Scientist: The target is the SEA domain-containing protein from Filarioidea, and the binder is a 68-residue minibinder.
Target sequence: MAFITIKFPSSSPSSSSRTDRPPYPFDFTTFLPNFTTQPFAPIFPTPHKPAITTPPNPTDRLQKRTFLCHMYLLNKANEAYVDHNHFEYRQASQMIQNAIYRQLKRSPLQPYLENVYVWYLYNSDPHLAVEFSIVLLLPSRSNIGLTSVRNVFISILPEIEEQLNGAQIDRDSISIQYLYRN
Starting binder sequence: MKIRSKTQKEEQADFKRRARLYSFAIDFRANKKKGKVTDEEEKEYRKVKSKMSSRDIQIAKFVVKISQ

The predicted pose of the binder on its target:
């Protein structure tokens, strides 16, 4: 079978120092989920069903802990994402949410993970900014906090990147905020 | 005339500001259900909310919902 090599030559005549073009934009077609079209409400991805884990100390009260997170997918800005009703926005949001959720389920946070919600994508040219939440169900005396969540999240980034077809996450700009509760 | 886009630092600062607003909204809602909100606190909440975009308000409502 003949291989078709697709080369993207520089279309800019003013650029003279290139060697290779970046890879093709992220391709979501292999992850075509079954969707029902939604009306004009703001569109958030369907949350995963909560993962119910039995804590080691059944007498401890369980409390939700929500971590608000921001990151960049390098070179993944896409004009289709400007319209949040666009099918490609919904598909990208769900793929990113699934990747984060699945890799956290394979991490030391697995016993506590309730859900992940990707709730906002926007273009920060040339990058895609991603805002999401990690929701843990923790005993009230748990020592799991911001540092633990950050360290685990950074440790699973290669697996998230692989699940997103080699997308690169800017590790140095990841922001995780603890959602304060009184 | 040039129109500046936000830098990454500006976007990250905006995210931290919005995260603090979400925390404030959760605390405000919890205190209001308990009847512990003063008129001044409610006025301040309305002032902060009036400066938010419709999208920011919808995101805040969603974050409050998933955190309850």
């Amino acid at each position: 079978m003949a291989f078709i090599t697709i080369k993207f030559p520089s279309s800019s005549p003013s650029s003279s120092s290139r060697t290779d073009r970046p890879p093709y934009p992220f391709d979501f077609t292999t992850f075509l989920p079954n969707f029902t079209t939604q009306p004009f409400a703001p569109i958030f991805p369907t949350p995963h069903k909560p993962a119910i884990t039995t804590p080691p100390n059944p007498t401890d009260r369980l409390q939700k802990r929500t971590f608000l997170c921001h990151m960049y997918l390098l070179n993944k800005a896409n004009e289709a994402y400007v319209d949040h009703n666009h099918f490609e926005y919904r598909q990208a949001s769900q793929m990113i949410q699934n990747a984060i959720y699945r890799q956290l389920k394979r991490s030391p946070l697995q016993p506590y993970l309730e859900n992940v919600y990707v709730w906002y994508l926007y273009n920060s040219d040339p990058h895609l900014a991603v805002e999401f939440s990690i929701v843990l169900l923790l005993p009230s005396r748990s020592n799991i906090g911001l540092t633990s969540v950050r360290n685990v999240f950074i440790s699973i980034l290669p697996e998230i990147e692989e699940q997103l077809n080699g997308a690169q996450i800017d590790r140095d700009s990841i922001s995780i905020q603890y959602l304060y509760r009184n | 005339m040039k129109i500046r886009s936000k830098t990454q630092k500006e976007e990250q600062a905006d995210f931290k500001r919005r995260a603090r607003l979400y925390s404030f909204a959760i605390d405000f809602r919890a205190n209001k259900k308990k009847g512990k909100v003063t008129d001044e606190e409610e006025k301040e909440y309305r002032k902060v909310k009036s400066k938010m975009s419709s999208r920011d308000i919808q995101i805040a409502k969603f974050v409050v919902k998933i955190s309850q």
Structures and effects alike are computed, not measured: each effect comes from comparing the interface scores a structure prediction model gives.

Scientist: Trial 1 makes two replacements in the binder's helix 1, E10G and A30V. In what direction, if any, would the pair move binding to the target?

Colleague: Upward, by prediction, so both are carried forward. Position 10 has no steady target contact before or after. A30 has none either, while V30 lightly touches the target's R181, perhaps because valine is larger. Elsewhere, the binder's R4 gains a side-chain H-bond to the backbone of D172. These are thin changes, and they don't show which replacement helps.

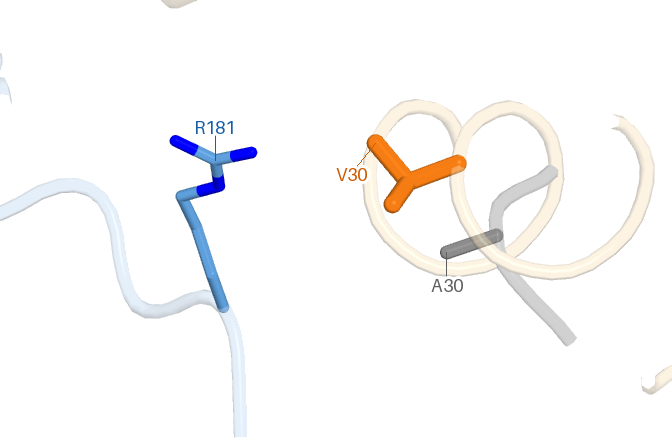
Close-up of A30V, with the old side chain in gray, the new one in orange and the target's R181 in blue. Dashes in these pictures mark polar contacts in a single prediction; the discussion ignores those that don't recur across predictions.

Scientist: Trial 2 pairs F15W in helix 1 with S54D in helix 3. Does it raise predicted binding?

Colleague: It doesn't; it is predicted to lower it, and the best design so far stays as it was. F15 lies against the target's L68, C69, H70, E131, S175 and Q177. W15 keeps most of those, adds W119 and an H-bond to S175, but loses Q177. Tryptophan's extra bulk may suit this spot less well, though the contacts alone don't explain the drop. Position 54 has no steady contact either way.

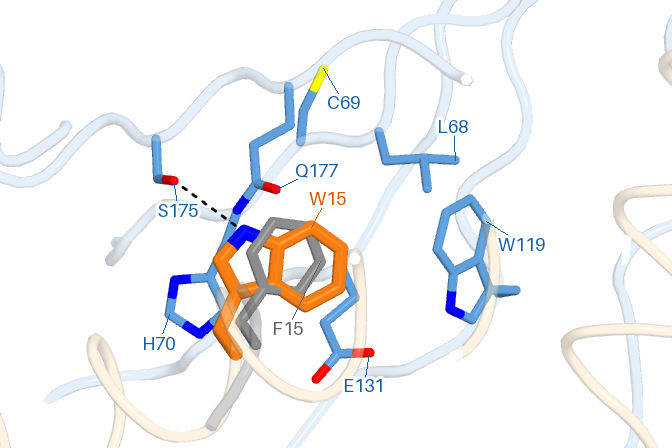
Close-up of F15W with the target's L68, C69, H70, W119, E131, S175 and Q177.

Scientist: Trial 3 is Q8V in helix 1 with I59F in helix 3. Statement: the pair would impair recognition of the target. True?

Colleague: True, recognition is predicted to be impaired, and neither replacement is kept. Q8 touches the target's Y72 and makes a backbone H-bond to it; V8 keeps only the touch. I59 rests on F44 and W119, and F59 keeps only W119. R4 also loses its H-bond to D172. Fewer contacts fit a weaker prediction, but the two replacements can't be separated.

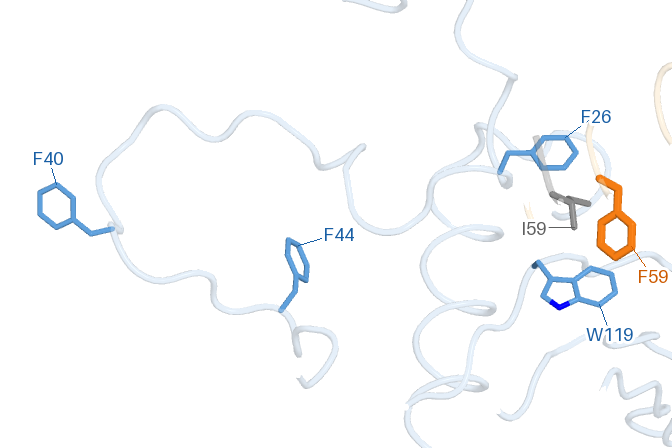
Close-up of I59F with the target's F26, F40, F44 and W119.

Scientist: Trial 4 has three: R4Y in the loop before helix 1, then I26V and R29L within that helix. True or false: they make the binder a weaker binder of the target?

Colleague: False; it is predicted to become a stronger binder, and all three are carried forward. R4 held the target's D172. Y4 instead meets Y72, D170 and S173, with side-chain H-bonds to D170 and to the backbone of S173. Tyrosine offers both a ring and a hydroxyl, which plausibly suits this mixed patch. V26 moves from L179 to Y180, and position 29 has no steady contact. The pose shifts too: K2 and Q8 gain H-bonds, to D172 and to the backbone of S124, while Q12 and S67 lose theirs. Credit belongs to the set.

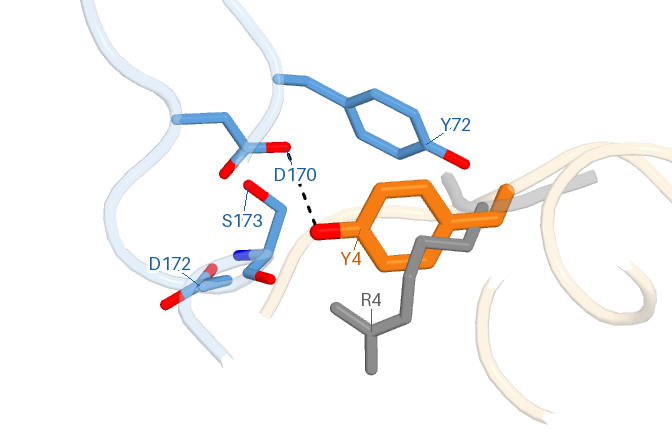
Close-up of R4Y with the target's Y72, D170, D172 and S173.

Scientist: Trial 5 stays in helix 3, with I59L and V63I. In what direction, if any, would they move binding?

Colleague: No direction; predicted binding stays put, and the best design so far is unchanged. L59 still rests on the target's W119, as I59 does. V63 sits on L179, whereas I63 turns up on W119. K2 loses its backbone H-bond to D172, and S67 its contact with Y180. The replacements trade one greasy side chain for another of similar size, which may be why little changes.

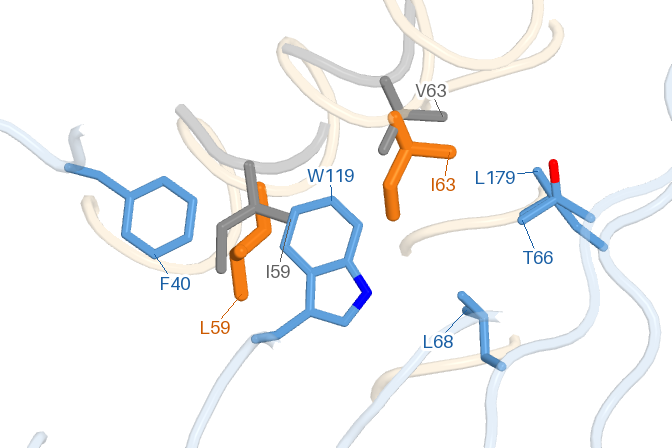
Close-up of I59L and V63I, the old binder laid onto the new pose, with the target's F40, T66, L68, W119 and L179.

Scientist: Trial 6 brings I59L back, with K16R in helix 1 and I66P near the end of helix 3. Does this raise predicted binding?

Colleague: It doesn't; it is predicted to lower it by a large margin, so none is kept. R16 touches S175 and Q177 as lightly as K16 does, and L59 keeps W119 and adds F28. I66 makes a backbone H-bond to the target's K64 and rests on Y117; P66 has no steady contact. Nearby, F62, V63 and S67 lose contacts with W119, L179 and Y180. Proline fits poorly inside a helix, so I66P is the likeliest culprit, though no trial isolates it.

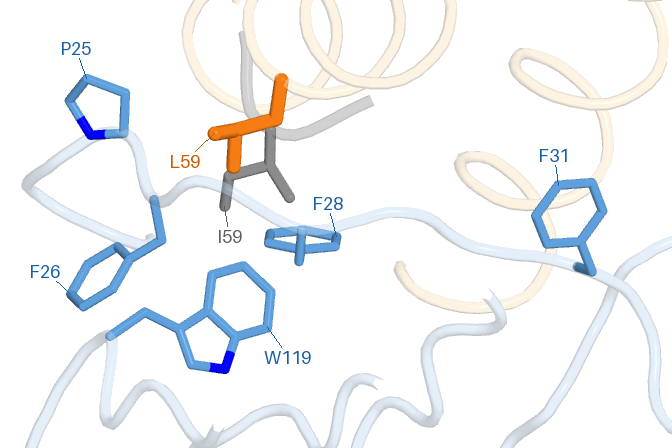
Close-up of I59L with the target's P25, F26, F28, F31 and W119.

Scientist: Trial 7 puts tyrosine at two neighbours in helix 3, Q58Y and I59Y. Statement: this would impair recognition of the target. True?

Colleague: Not true; recognition is predicted to stay steady, and the best design so far stands. Q58 only grazes the target's F28, and Y58 has no steady contact. Y59 stays on W119 and adds a side-chain H-bond to that residue's backbone. Y22 and V63 also reach W119, but F62 leaves it. The gains and losses may simply cancel.

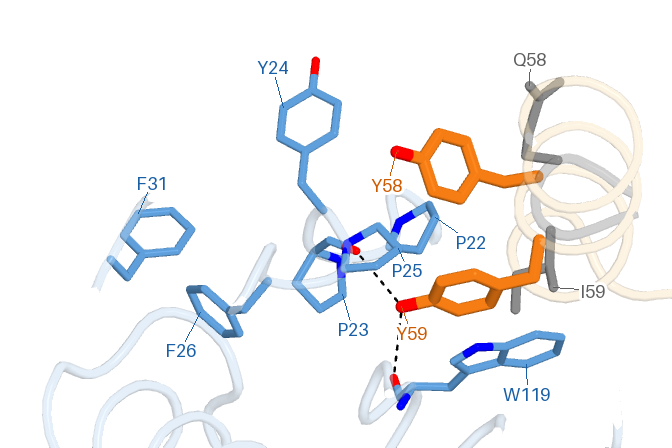
Close-up of I59Y and Q58Y with the target's P22, P23, Y24, P25, F26, F31 and W119.

Scientist: Trial 8 combines I3K, in the loop before helix 1, with Y22M in that helix. True or false: the binder becomes a weaker binder of the target?

Colleague: False; it is predicted to become stronger, and both replacements are carried forward. I3 has no steady contact, while K3 forms salt bridges with the target's D170 and D172. A positive charge beside two acids is a sensible match. Y22 touches L68 and L179; M22 keeps only L68. K2 loses its backbone H-bond to D172, and V63 gains T66. The new contacts favor I3K as the source of the gain, but the two were not tried apart.

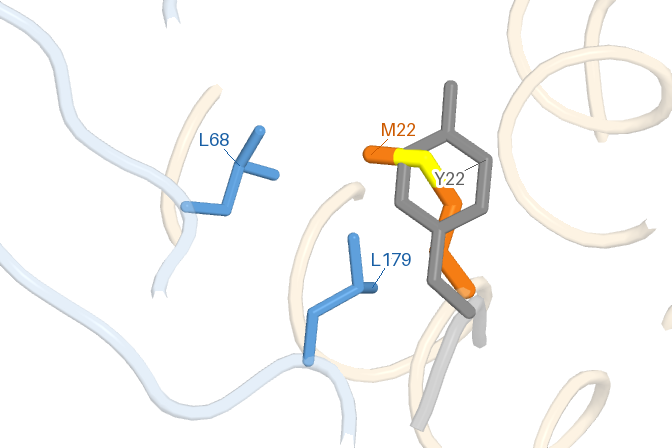
Close-up of Y22M with the target's L68 and L179.

Scientist: Trial 9 is V30S in helix 1 and Q58W in helix 3. In what direction, if any, would binding move?

Colleague: No direction; the prediction is flat, and neither is kept. V30 rests on the target's Y180, which S30 only grazes. Q58 sits on F26, and W58 moves to F44. M22 picks up L179. Smaller, more polar serine loses some contact at position 30, and the new contacts elsewhere may make up for it.

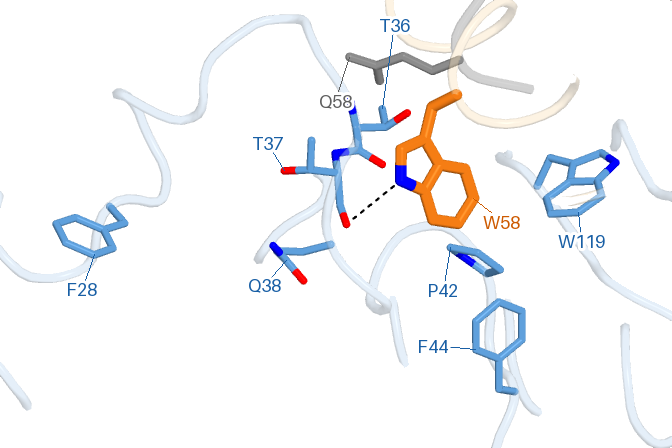
Close-up of Q58W with the target's F28, T36, T37, Q38, P42, F44 and W119.

Scientist: Trial 10 has E11Q and F15T in helix 1, plus R55L in helix 3. Does it raise predicted binding?

Colleague: It doesn't; predicted binding falls sharply, and the best design so far stays. E11 H-bonds to the target's Y72 and S124 and touches Y122. Q11 has no such H-bonds, resting on H70 and Y72. F15's broad contact shrinks to a light touch on H70 and S175. L55 keeps R55's contact with Y120. Threonine is small and has no ring, so it probably can't fill phenylalanine's place, but E11Q may share the blame.

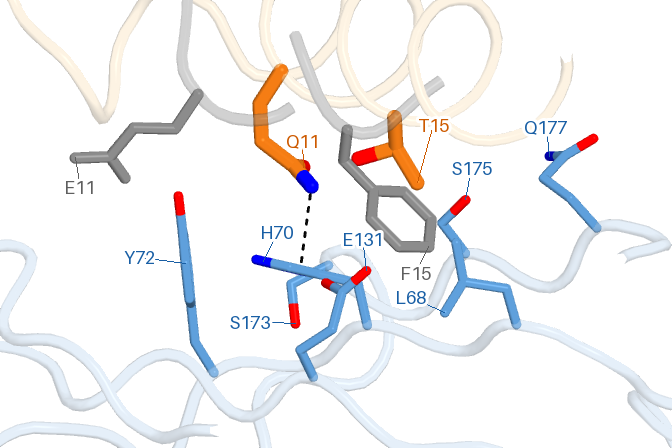
Close-up of F15T and E11Q with the target's L68, H70, Y72, E131, S173, S175 and Q177.

Scientist: Trial 11 stays in helix 1, with E11R and D27E. Statement: the pair would impair recognition of the target. True?

Colleague: True, recognition is predicted to be impaired, so both are dropped. R11 only grazes the target's Y72, Y122, N123 and S124, and E11's H-bonds are gone. D27's light touch on Y180 disappears with E27. Q8 loses an H-bond to S124, while R55 gains one to the backbone of W119. Arginine reverses the charge at position 11, which may not suit partners that glutamate H-bonds, though D27E came along too.

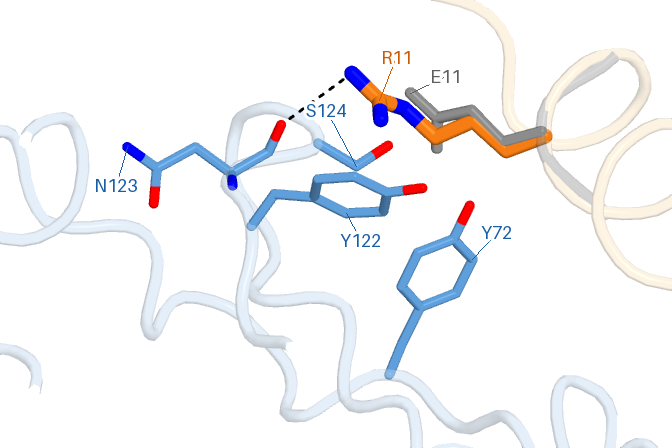
Close-up of E11R, the old binder laid onto the new pose, with the target's Y72, Y122, N123 and S124.

Scientist: Trial 12 tries E11D with V30I, both in helix 1. True or false: this makes the binder a weaker binder?

Colleague: False; predicted binding barely shifts, and the best design so far remains. D11 loses the H-bonds to the target's Y72 and S124 and only grazes Y122 and S124, plausibly because aspartate is shorter. I30 stays on Y180. Q12 gains an H-bond to Y72, while Q8 loses its H-bonds to Y72 and S124. On contacts alone a drop would be no surprise, so they don't fully explain the flat result.

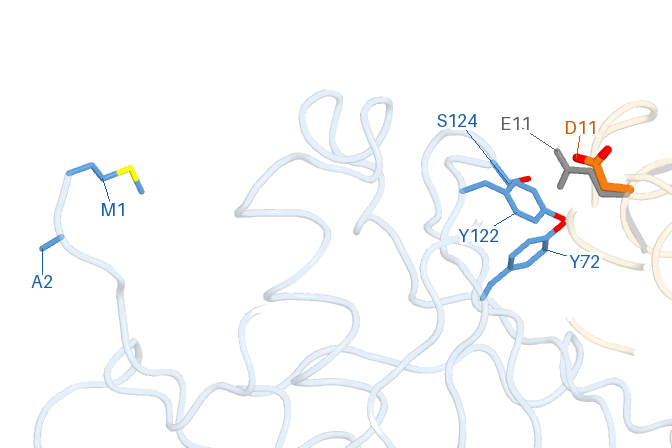
Close-up of E11D with the target's M1, A2, Y72, Y122 and S124.

Scientist: Trial 13 is S23A in helix 1 and Q58E in helix 3. In what direction, if any, would they move binding?

Colleague: No direction; it is predicted to stay put, and neither is carried forward. A23 keeps S23's contact with the target's L179, which needs no polar group. Q58 touches F26, and E58 has no steady contact. Losing that touch seems to cost little.

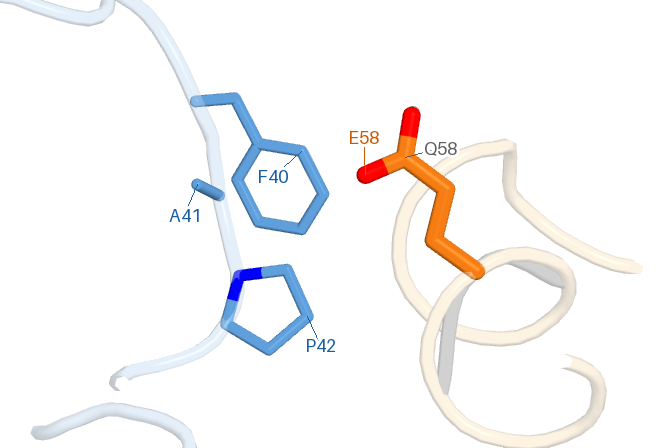
Close-up of Q58E, the old binder laid onto the new pose, with the target's F40, A41 and P42.

Scientist: Trial 14 makes E11R and F15K in helix 1 and F62L in helix 3. Does it raise predicted binding?

Colleague: It doesn't; it is predicted to lower it greatly, and the best design so far is kept. The model can't place this binder reliably, so the new side chains' contacts can't be read. What is at stake is clear: E11's H-bonds to the target's Y72 and S124, F15's broad contact around L68 and H70, and F62's hold on Y117 and W119. Swapping a ring for a charged chain at position 15 probably hurts, but the three can't be separated.

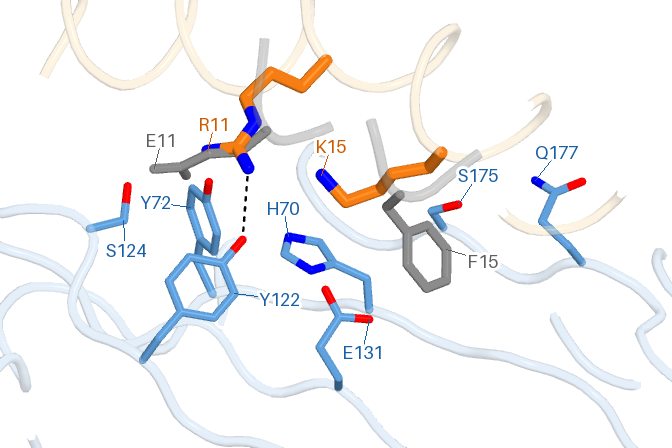
Close-up of F15K and E11R with the target's H70, Y72, Y122, S124, E131, S175 and Q177.

Scientist: Trial 15 changes two charged residues in helix 1, K16D and R18L. Statement: this would impair recognition of the target. True?

Colleague: True, recognition is predicted to be badly impaired, and neither is kept. K16 only grazes the target's S175 and Q177, and D16 gains an H-bond to Q177. R18 forms a salt bridge with E131; L18 has no steady contact. Q12, F15 and S23 also lose contacts, with Y72, Q177 and L179. Uncharged leucine can't pair with E131, a likely part of the loss, though K16D may contribute.

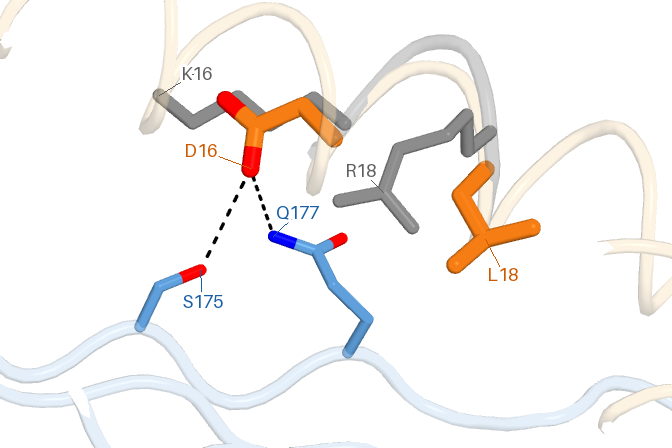
Close-up of K16D and R18L, the old binder laid onto the new pose, with the target's S175 and Q177.

Scientist: Which design is the best overall?

Colleague: The one from trial 8, carrying E10G, A30V, R4Y, I26V, R29L, I3K and Y22M. It is predicted to bind far better than the starting design.
Best binder sequence: MKKYSKTQKGEQADFKRRARLMSFAVDFLVNKKKGKVTDEEEKEYRKVKSKMSSRDIQIAKFVVKISQ

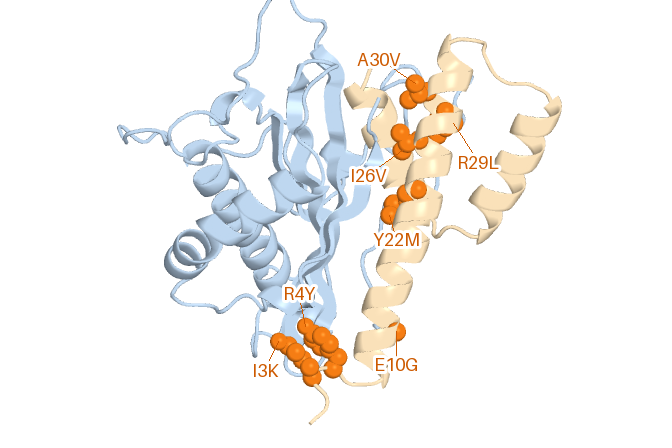
The whole final complex, target pale blue and binder pale orange, with the side chains that differ from the start as orange spheres.

Scientist: So what does this target want from a binder?

Colleague: The predictions favor phenylalanine at position 15, against the target's L68, C69 and H70; tryptophan, threonine and lysine there all came in weaker sets. They favor arginine at 18 to pair with E131, and an acid at 11 near Y72 and S124: aspartate held level, while sets with glutamine or arginine fell. In the loop before helix 1, lysine at 3 and tyrosine at 4 suit D170, D172 and S173, though each arrived with other replacements.

On helix 3, position 59 wants a hydrophobic or aromatic side chain against W119. Leucine and tyrosine held level in pairs; phenylalanine was tried only in a weaker pair. Keep F62 on Y117 and W119, and I66 beside K64. Position 58 is tolerant, as is 30, where valine, isoleucine and serine look similar.

What to avoid, with the doubt that shared trials leave: proline at 66, a small or charged residue at 15, a positive charge at 11, and loss of the charge at 18.